Engineer: The target is the Stage 0 sporulation protein A homolog: MFKIMIVEDDPKIKEIILENIKKWGFDGLCIYDFNEVLNVFVRYEPHLILMDINLPHFDGFYWCTKIREISKVPILFISSRNTNMDIIMAINIGGDDFIQKPFSLDVLIAKINALLRRTYSYTNIEPAVIEYNDVILNLKNSTLIYNKKTIELSKNEFKILNILMNNSGSVVSRNTIMRKLWEDENFIDDNTLTVNINRLRKKLSAIGLDNFIKTKKGQGYIII

The starting design is a 63-residue helical minibinder: SEEYLKELARQFEEYYEKYKGTEMLDVVLEKLSQKFMIYVFKELYKKTGNEKYLERARKIEAQ

Here is the predicted structure of the unmutated complex.
């Protein structure tokens, strides 16, 4: 679920935006303390920011400069006007697009979707990765990265970890793991699964990930 | 054309007045191409004789 941070001081506009993005299946967070924009950004970790230019205390251009010191998160500016110089300023300060007030909610959603697709879902570049709790699994080259350390995984270790990380927070049974490996023509029996889990645990422990894969007795394995 | 230069000057002036006396002025001047705007104000001074344009160009140069 994509997370949208809304930095808008008009309570009516703020509420309309929040209702609309939730209707479209996004999570949303509104800023209430306009001195705390950067702190809320760090805590919430949004995938996109809706940033009004006119804000109490510091304006949206100021907050854009602060966010750009630490992030490339898409920023969609909300503006009262769109002169050529307004457009130039918004883009050169580090914004990704803008929308002029008053705006259509359909146009807002279209611009949000375009930025999210461009940033997260659509690239000319492939590696695909899975990330969970700062553990990065590179699906293109079968490597795991944690704490600036990289380890190579065997074919079976990679497939098992991929299954578990795609189901983080849920128990995956031994039979389910074996069936998914079988669907990829990688036939392993119960003993071979145990060997591969133990090898994988050893590799994870060597880079500081003790207990990353947990056994649930009689049920299977889980990543929490 | 003179009209085009006057419109650029008007838009820039709004930004300059908004951010003068703030910590953001130098960032705004950089992002709005201050070297080009100095040229625009000097050209407007040459075309119109209005010293307000020259005064603005000199203020931007002093930043």
């Amino acid at each position: 679920m994509f997370k949208i941070m809304i930095v808008e001081d008009d309570p009516k506009i703020k509420e309309i935006i929040l209702e609309n993005i939730k209707k479209w299946g996004f999570d949303g967070l509104c800023i209430y303390d306009f001195n705390e924009v950067l702190n809320v950004f760090v805590r919430y970790e949004p995938h996109l920011i809706l940033m009004d230019i006119n804000l109490p205390h510091f304006d949206g251009f100021y907050w854009c400069t602060k966010i750009r010191e630490i992030s490339k998160v898409p920023i969609l500016f909300i503006s009262s006007r769109n002169t050529n110089m307004d457009i130039i300023m918004a883009i050169n300060i580090g914004g990704d697009d803008f929308i002029q007030k008053p705006f259509s909610l359909d146009v807002l959603i279209a611009k949000i979707n375009a930025l999210l697709r461009r940033t997260y879902s659509y690239t000319n570049i492939e590696p695909a990765v899975i990330e969970y709790n700062d553990v990065i699994l590179n699906l293109k080259n079968s490597t795991l990265i944690y704490n600036k350390k990289t380890i190579e995984l065997s074919k079976n270790e990679f497939k098992i970890l991929n299954i578990l990380m795609n189901n983080s927070g849920s128990v995956v049974s031994r039979n389910t793991i074996m069936r998914k490996l079988w669907e990829d023509e990688n036939f392993i029996d119960d003993n071979t699964l145990t060997v591969n889990i133990n090898r994988l645990r050893k590799k994870l422990s060597a880079i500081g990930l003790d207990n990353f894969i947990k056994t649930k007795k009689g049920q299977g394995y889980i990543i929490i | 054309s003179e009209e085009y230069l006057k419109e650029l000057a008007r838009q820039f002036e709004e930004y300059y007045e908004k951010y003068k006396g703030t910590e953001m002025l130098d960032v705004v001047l950089e992002k709005l191409s201050q070297k080009f705007m100095i040229y625009v104000f000097k050209e407007l001074y040459k075309k119109t004789g209005n010293e307000k344009y020259l005064e603005r160009a000199r203020k931007i140069e002093a930043q």

Where does it sit?

Analyst: On a mostly helical patch, where the target's nonpolar Phe61, Met85, Met89 and Ile93 lie alongside its charged Asp59, Arg81 and Asp86. All structures and effects here are computed, not measured. Each candidate is compared with its parent, the best design so far.

Engineer: E14D/Y15R/M37Q changes binder Glu14, salt-bridged to target Arg81; Tyr15, which lies against target Phe61, Met85 and Met89 and hydrogen-bonds to Asp86; and Met37, which has no stable contact. Is binding up, down or flat?

Analyst: Predicted binding is far down, with no reliable placement. Trading an aromatic ring for a charge on a nonpolar surface may be responsible, but no mutation is isolated.

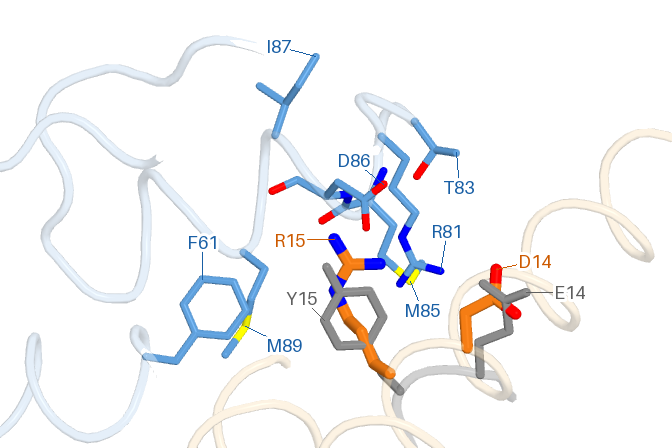
Y15R and E14D overlaid on the parent's pose near target Phe61, Arg81 and Asp86, with old side chains gray, new ones orange and target residues blue. In every panel, a dashed line is a polar contact in that particular model; the text goes by what most predictions agree on, which may be fewer bonds.

Engineer: Y15R/V27L/V28Y replaces that tyrosine and two binder valines, which touch target Thr65 and Met89 respectively. Does the binder become less sticky?

Analyst: Yes, far less in the prediction, and its position is uncertain. Besides losing the Tyr15 ring, the binder may lack room for larger side chains.

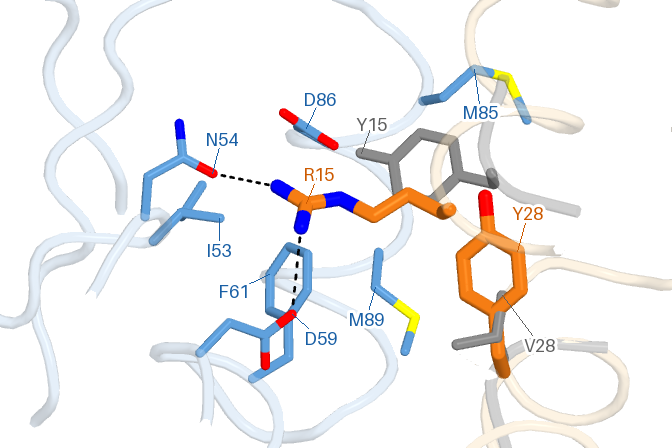
Y15R and V28Y near target Phe61, Met85, Asp86 and Met89.

Engineer: Y15Q/M24V/K31V removes the same ring, plus binder Met24, against target Phe61, Tyr62 and Thr65, and binder Lys31, against target Ile93. Keep, cut or indifferent?

Analyst: Cut; modelled binding worsens greatly, leaving no dependable arrangement. Shrinking three contacting side chains probably sacrifices packing.

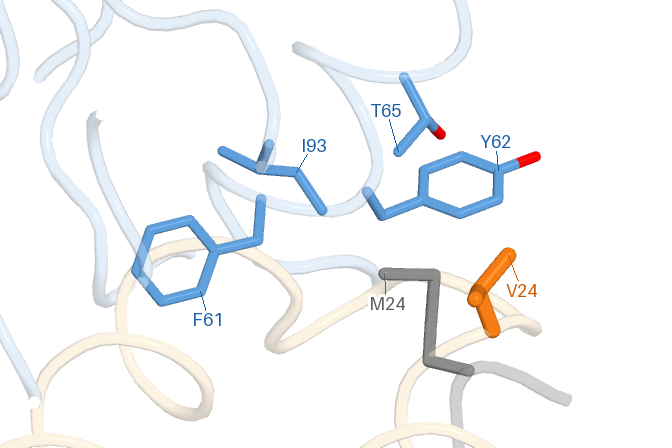
M24V overlaid on the parent's pose near target Phe61, Tyr62 and Thr65.

Engineer: Q11T/E14N/M24I alters binder Glu14 and Met24 again, plus Gln11, which touches target Thr83 and Met85 and hydrogen-bonds to the latter's backbone. Does it reduce affinity?

Analyst: Yes, predicted affinity drops sharply, with no clear docking. Asparagine cannot form the salt bridge, and threonine may not reach the backbone.

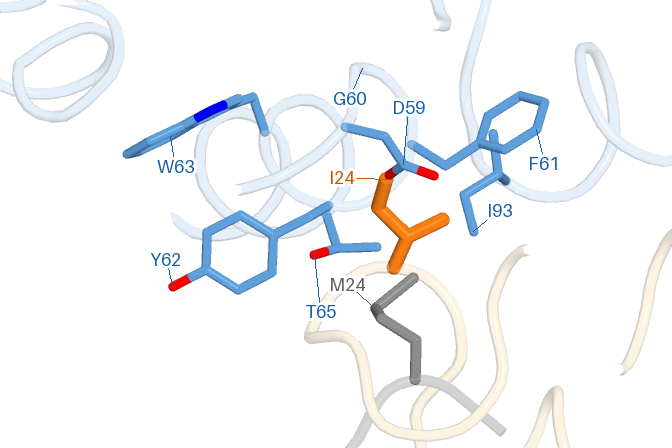
M24I overlaid on the parent's pose beside target Phe61, Tyr62 and Thr65.

Engineer: A9V/E23D/F36E changes three binder residues without consistent target contacts. Is this a worse binder than the parent?

Analyst: Yes, it is predicted to be much worse and cannot be placed reliably. The contacts don't explain why.

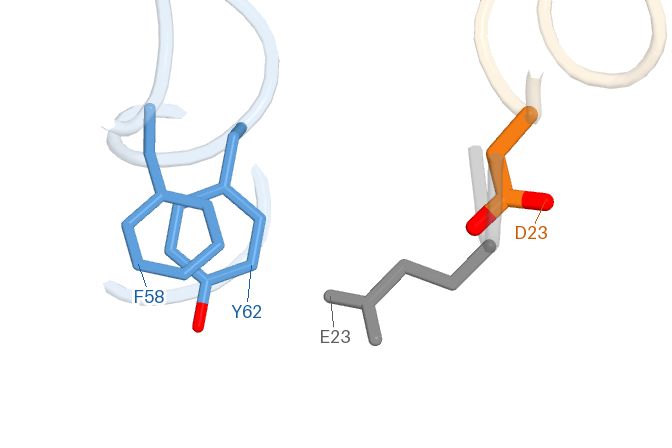
E23D overlaid on the parent's pose near target Phe58 and Tyr62.

Engineer: F12V/E23W/V27D replaces binder Phe12, against target Met85, along with the binder's noncontacting Glu23 and its Val27, against target Thr65. Does the complex strengthen or weaken?

Analyst: The modelled complex weakens greatly and has no settled geometry. Lost aromatic packing and a new charge at the interface could both contribute.

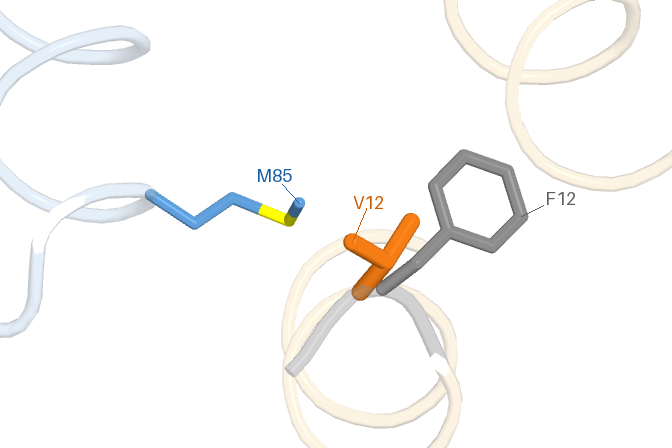
F12V overlaid on the parent's pose beside target Met85.

Engineer: E14K/M24F/K31R changes the binder's partners for target Arg81, the Phe61 patch and Ile93. Up, down or flat?

Analyst: Far down, by prediction, with no trustworthy placement. Lysine may repel target Arg81, and rigid phenylalanine may not fit where methionine bends.

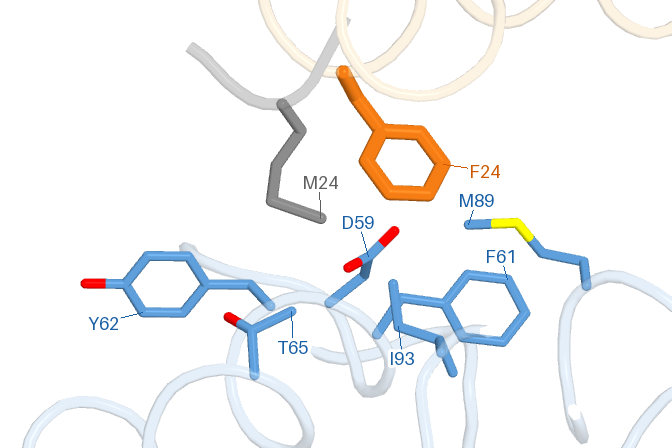
M24F overlaid on the parent's pose near target Phe61, Tyr62 and Thr65.

Engineer: Q11L alone replaces the glutamine bonded to the backbone of target Met85. Is the binder less sticky?

Analyst: Yes, it is expected to be much less sticky, and its docking is uncertain. Leucine is similar in size but lacks the amide, suggesting that the hydrogen bond matters.

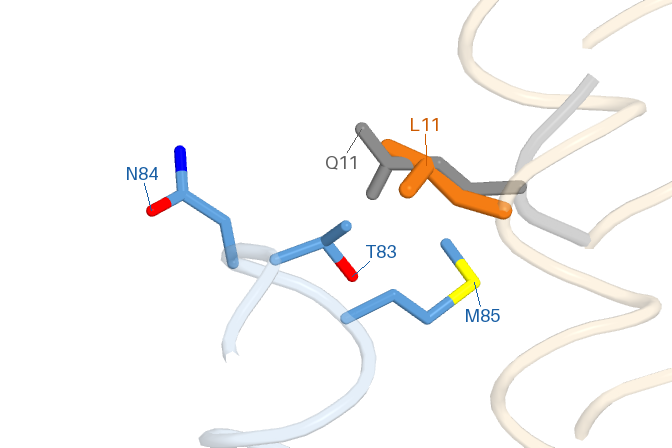
Q11L overlaid on the parent's pose near target Thr83, Asn84 and Met85.

Engineer: L32S changes a binder loop leucine that only grazes target Met85, Ile88 and Met89. What's your call?

Analyst: Cut; computed binding falls steeply, with no convincing bound position. Small, polar serine may fail to cover that nonpolar surface or support the loop.

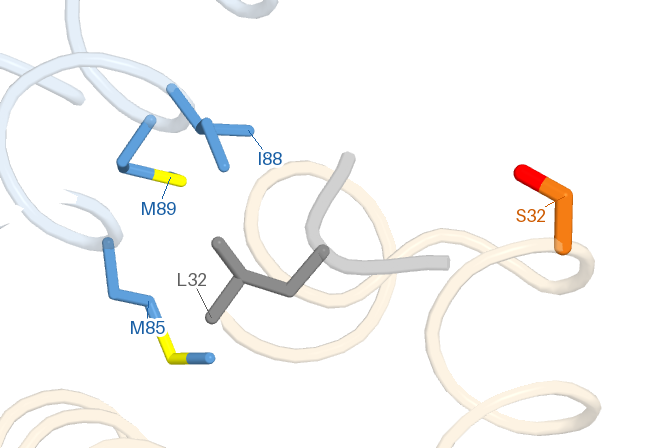
L32S overlaid on the parent's pose near target Met85, Ile88 and Met89.

Engineer: E23L replaces a binder glutamate with no lasting target contact. Does it reduce affinity?

Analyst: Yes, predicted affinity decreases greatly, and placement is unreliable. The contacts offer no explanation.

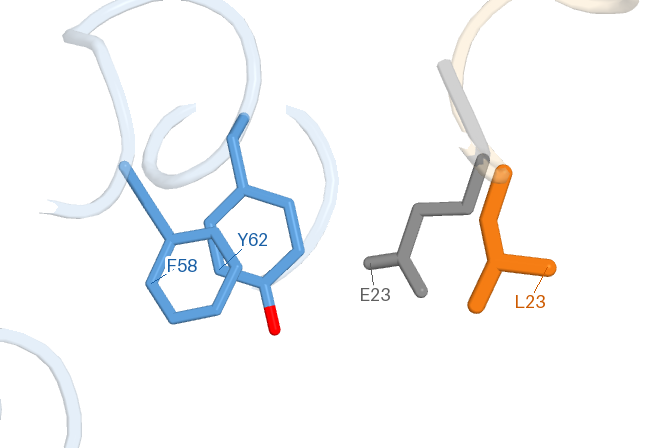
E23L near target Phe58 and Tyr62.

Engineer: S33P changes a binder loop serine, also without a regular target partner. Is the binder worse?

Analyst: No, it is predicted to bind better and becomes the parent. Binder Pro33 only brushes target Asn92, so the gain may come from proline stiffening the loop in a useful shape.

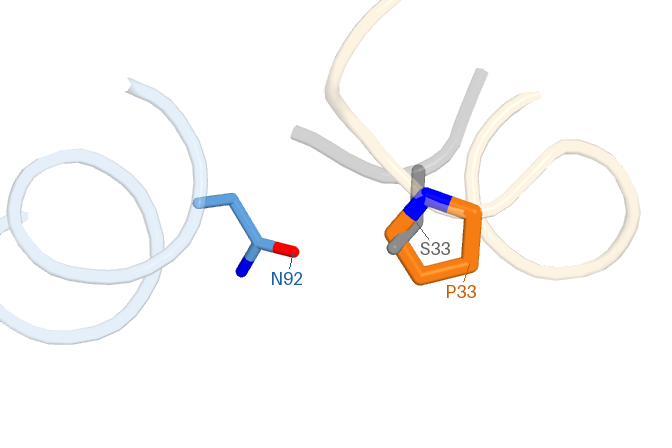
S33P near target Asn92, with the old binder overlaid on the new pose.

Engineer: On that parent, M37F replaces a third-helix methionine that makes no stable target contact. Does it strengthen or weaken the complex?

Analyst: It greatly weakens the predicted complex and is dropped. Binder Phe37 meets target Met85 and Ile88, which also gain packing from binder Leu32 and Pro33 respectively. However, binder Tyr4 and Leu8 lose the parent's contacts with target Asn84, and Leu8 also leaves target Met85. The ring may displace the first helix.

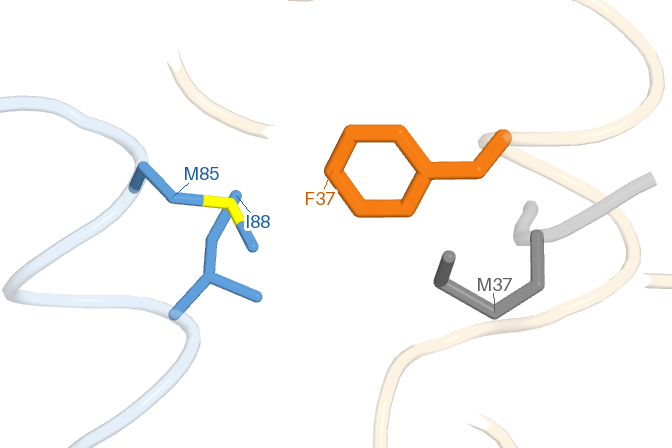
M37F beside target Met85 and Ile88.

Engineer: A9V/R10E/N50D changes three binder residues that don't consistently touch the target. Up, down or flat?

Analyst: About flat in the prediction, so the parent stays. The replacements don't engage the target either, which probably explains the tolerance.

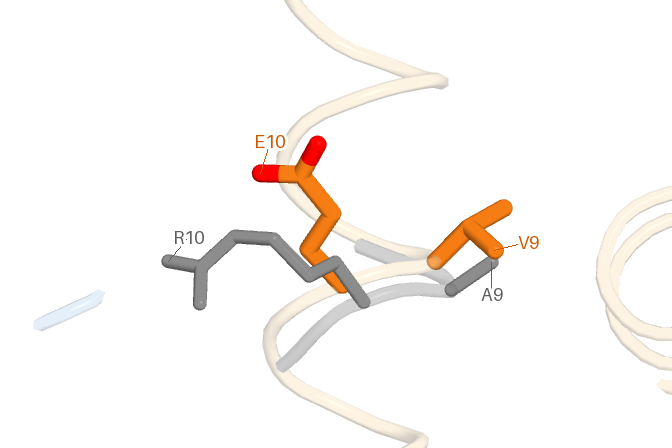
A9V and R10E, with no target residue close enough to draw.

Engineer: F36E/M37F/Y53L changes binder Phe36, which in this parent rests on target Met85, plus the binder's noncontacting Met37 and Tyr53. Does it become less sticky?

Analyst: No, it is modelled as stickier and becomes the parent. Binder Phe37 sits against target Met85 and Ile88, binder Glu36 skims Ile88, and binder Leu53 has no stable contact. Target Asn92 gains hydrogen bonds from binder Gln34 and Lys31, the latter a backbone bond, and binder Leu32 settles against target Met85.

Since M37F alone hurts, its effect seems to depend on its companions. Removing the neighboring ring may make room for it, though Y53L could also contribute.

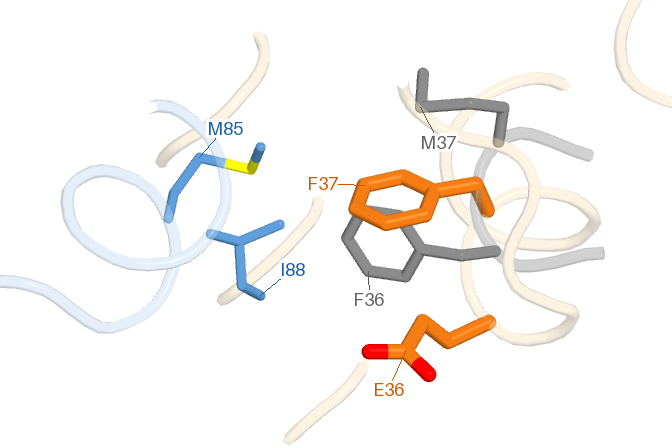
M37F and F36E beside target Met85 and Ile88.

Engineer: Y19W replaces a binder tyrosine that touches and hydrogen-bonds to target Asp59. Keep, cut or indifferent?

Analyst: Cut; predicted binding is far worse. Binder Trp19 keeps both interactions and adds target Phe61 and Met89, while binder Phe12 also reaches Met89. These added contacts don't account for the loss.

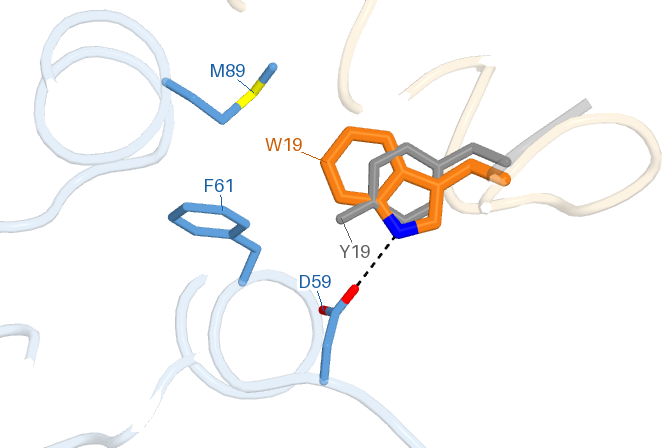
Y19W near target Asp59, Phe61 and Met89.

Engineer: Which design is best overall?

Analyst: The one carrying S33P/F36E/M37F/Y53L, predicted to bind far better than the start, with a confidently modelled interface: SEEYLKELARQFEEYYEKYKGTEMLDVVLEKLPQKEFIYVFKELYKKTGNEKLLERARKIEAQ

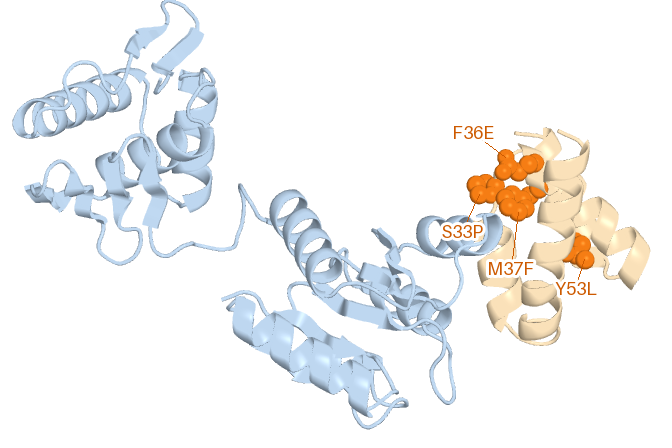
The final complex, with the target pale blue, the binder pale orange and side chains differing from the start as orange spheres.

Engineer: What does this target want from a binder?

Analyst: The predictions favor nonpolar cover for target Met85, Ile88 and Met89, supplied by binder Leu8, Phe12, Tyr15, Val28, Leu32 and Phe37, with flexible binder Met24 against target Phe61 and Tyr62.

Around that core they favor polar pairs, binder first: Gln11 with the Met85 backbone, Glu14 with Arg81, Tyr15 with Asp86, Lys18 and Tyr19 with Asp59, and Lys31 and Gln34 with Asn92. Most of these roles rest on modelled contacts or combined mutations.

In the binder, they also favor proline at 33, and phenylalanine at 37 when accompanied by F36E/Y53L. They disfavor leucine at 11 or 23, serine at 32, tryptophan at 19, and every tried combination that replaces Tyr15 or Met24. Extra contacts alone do not ensure better predicted binding.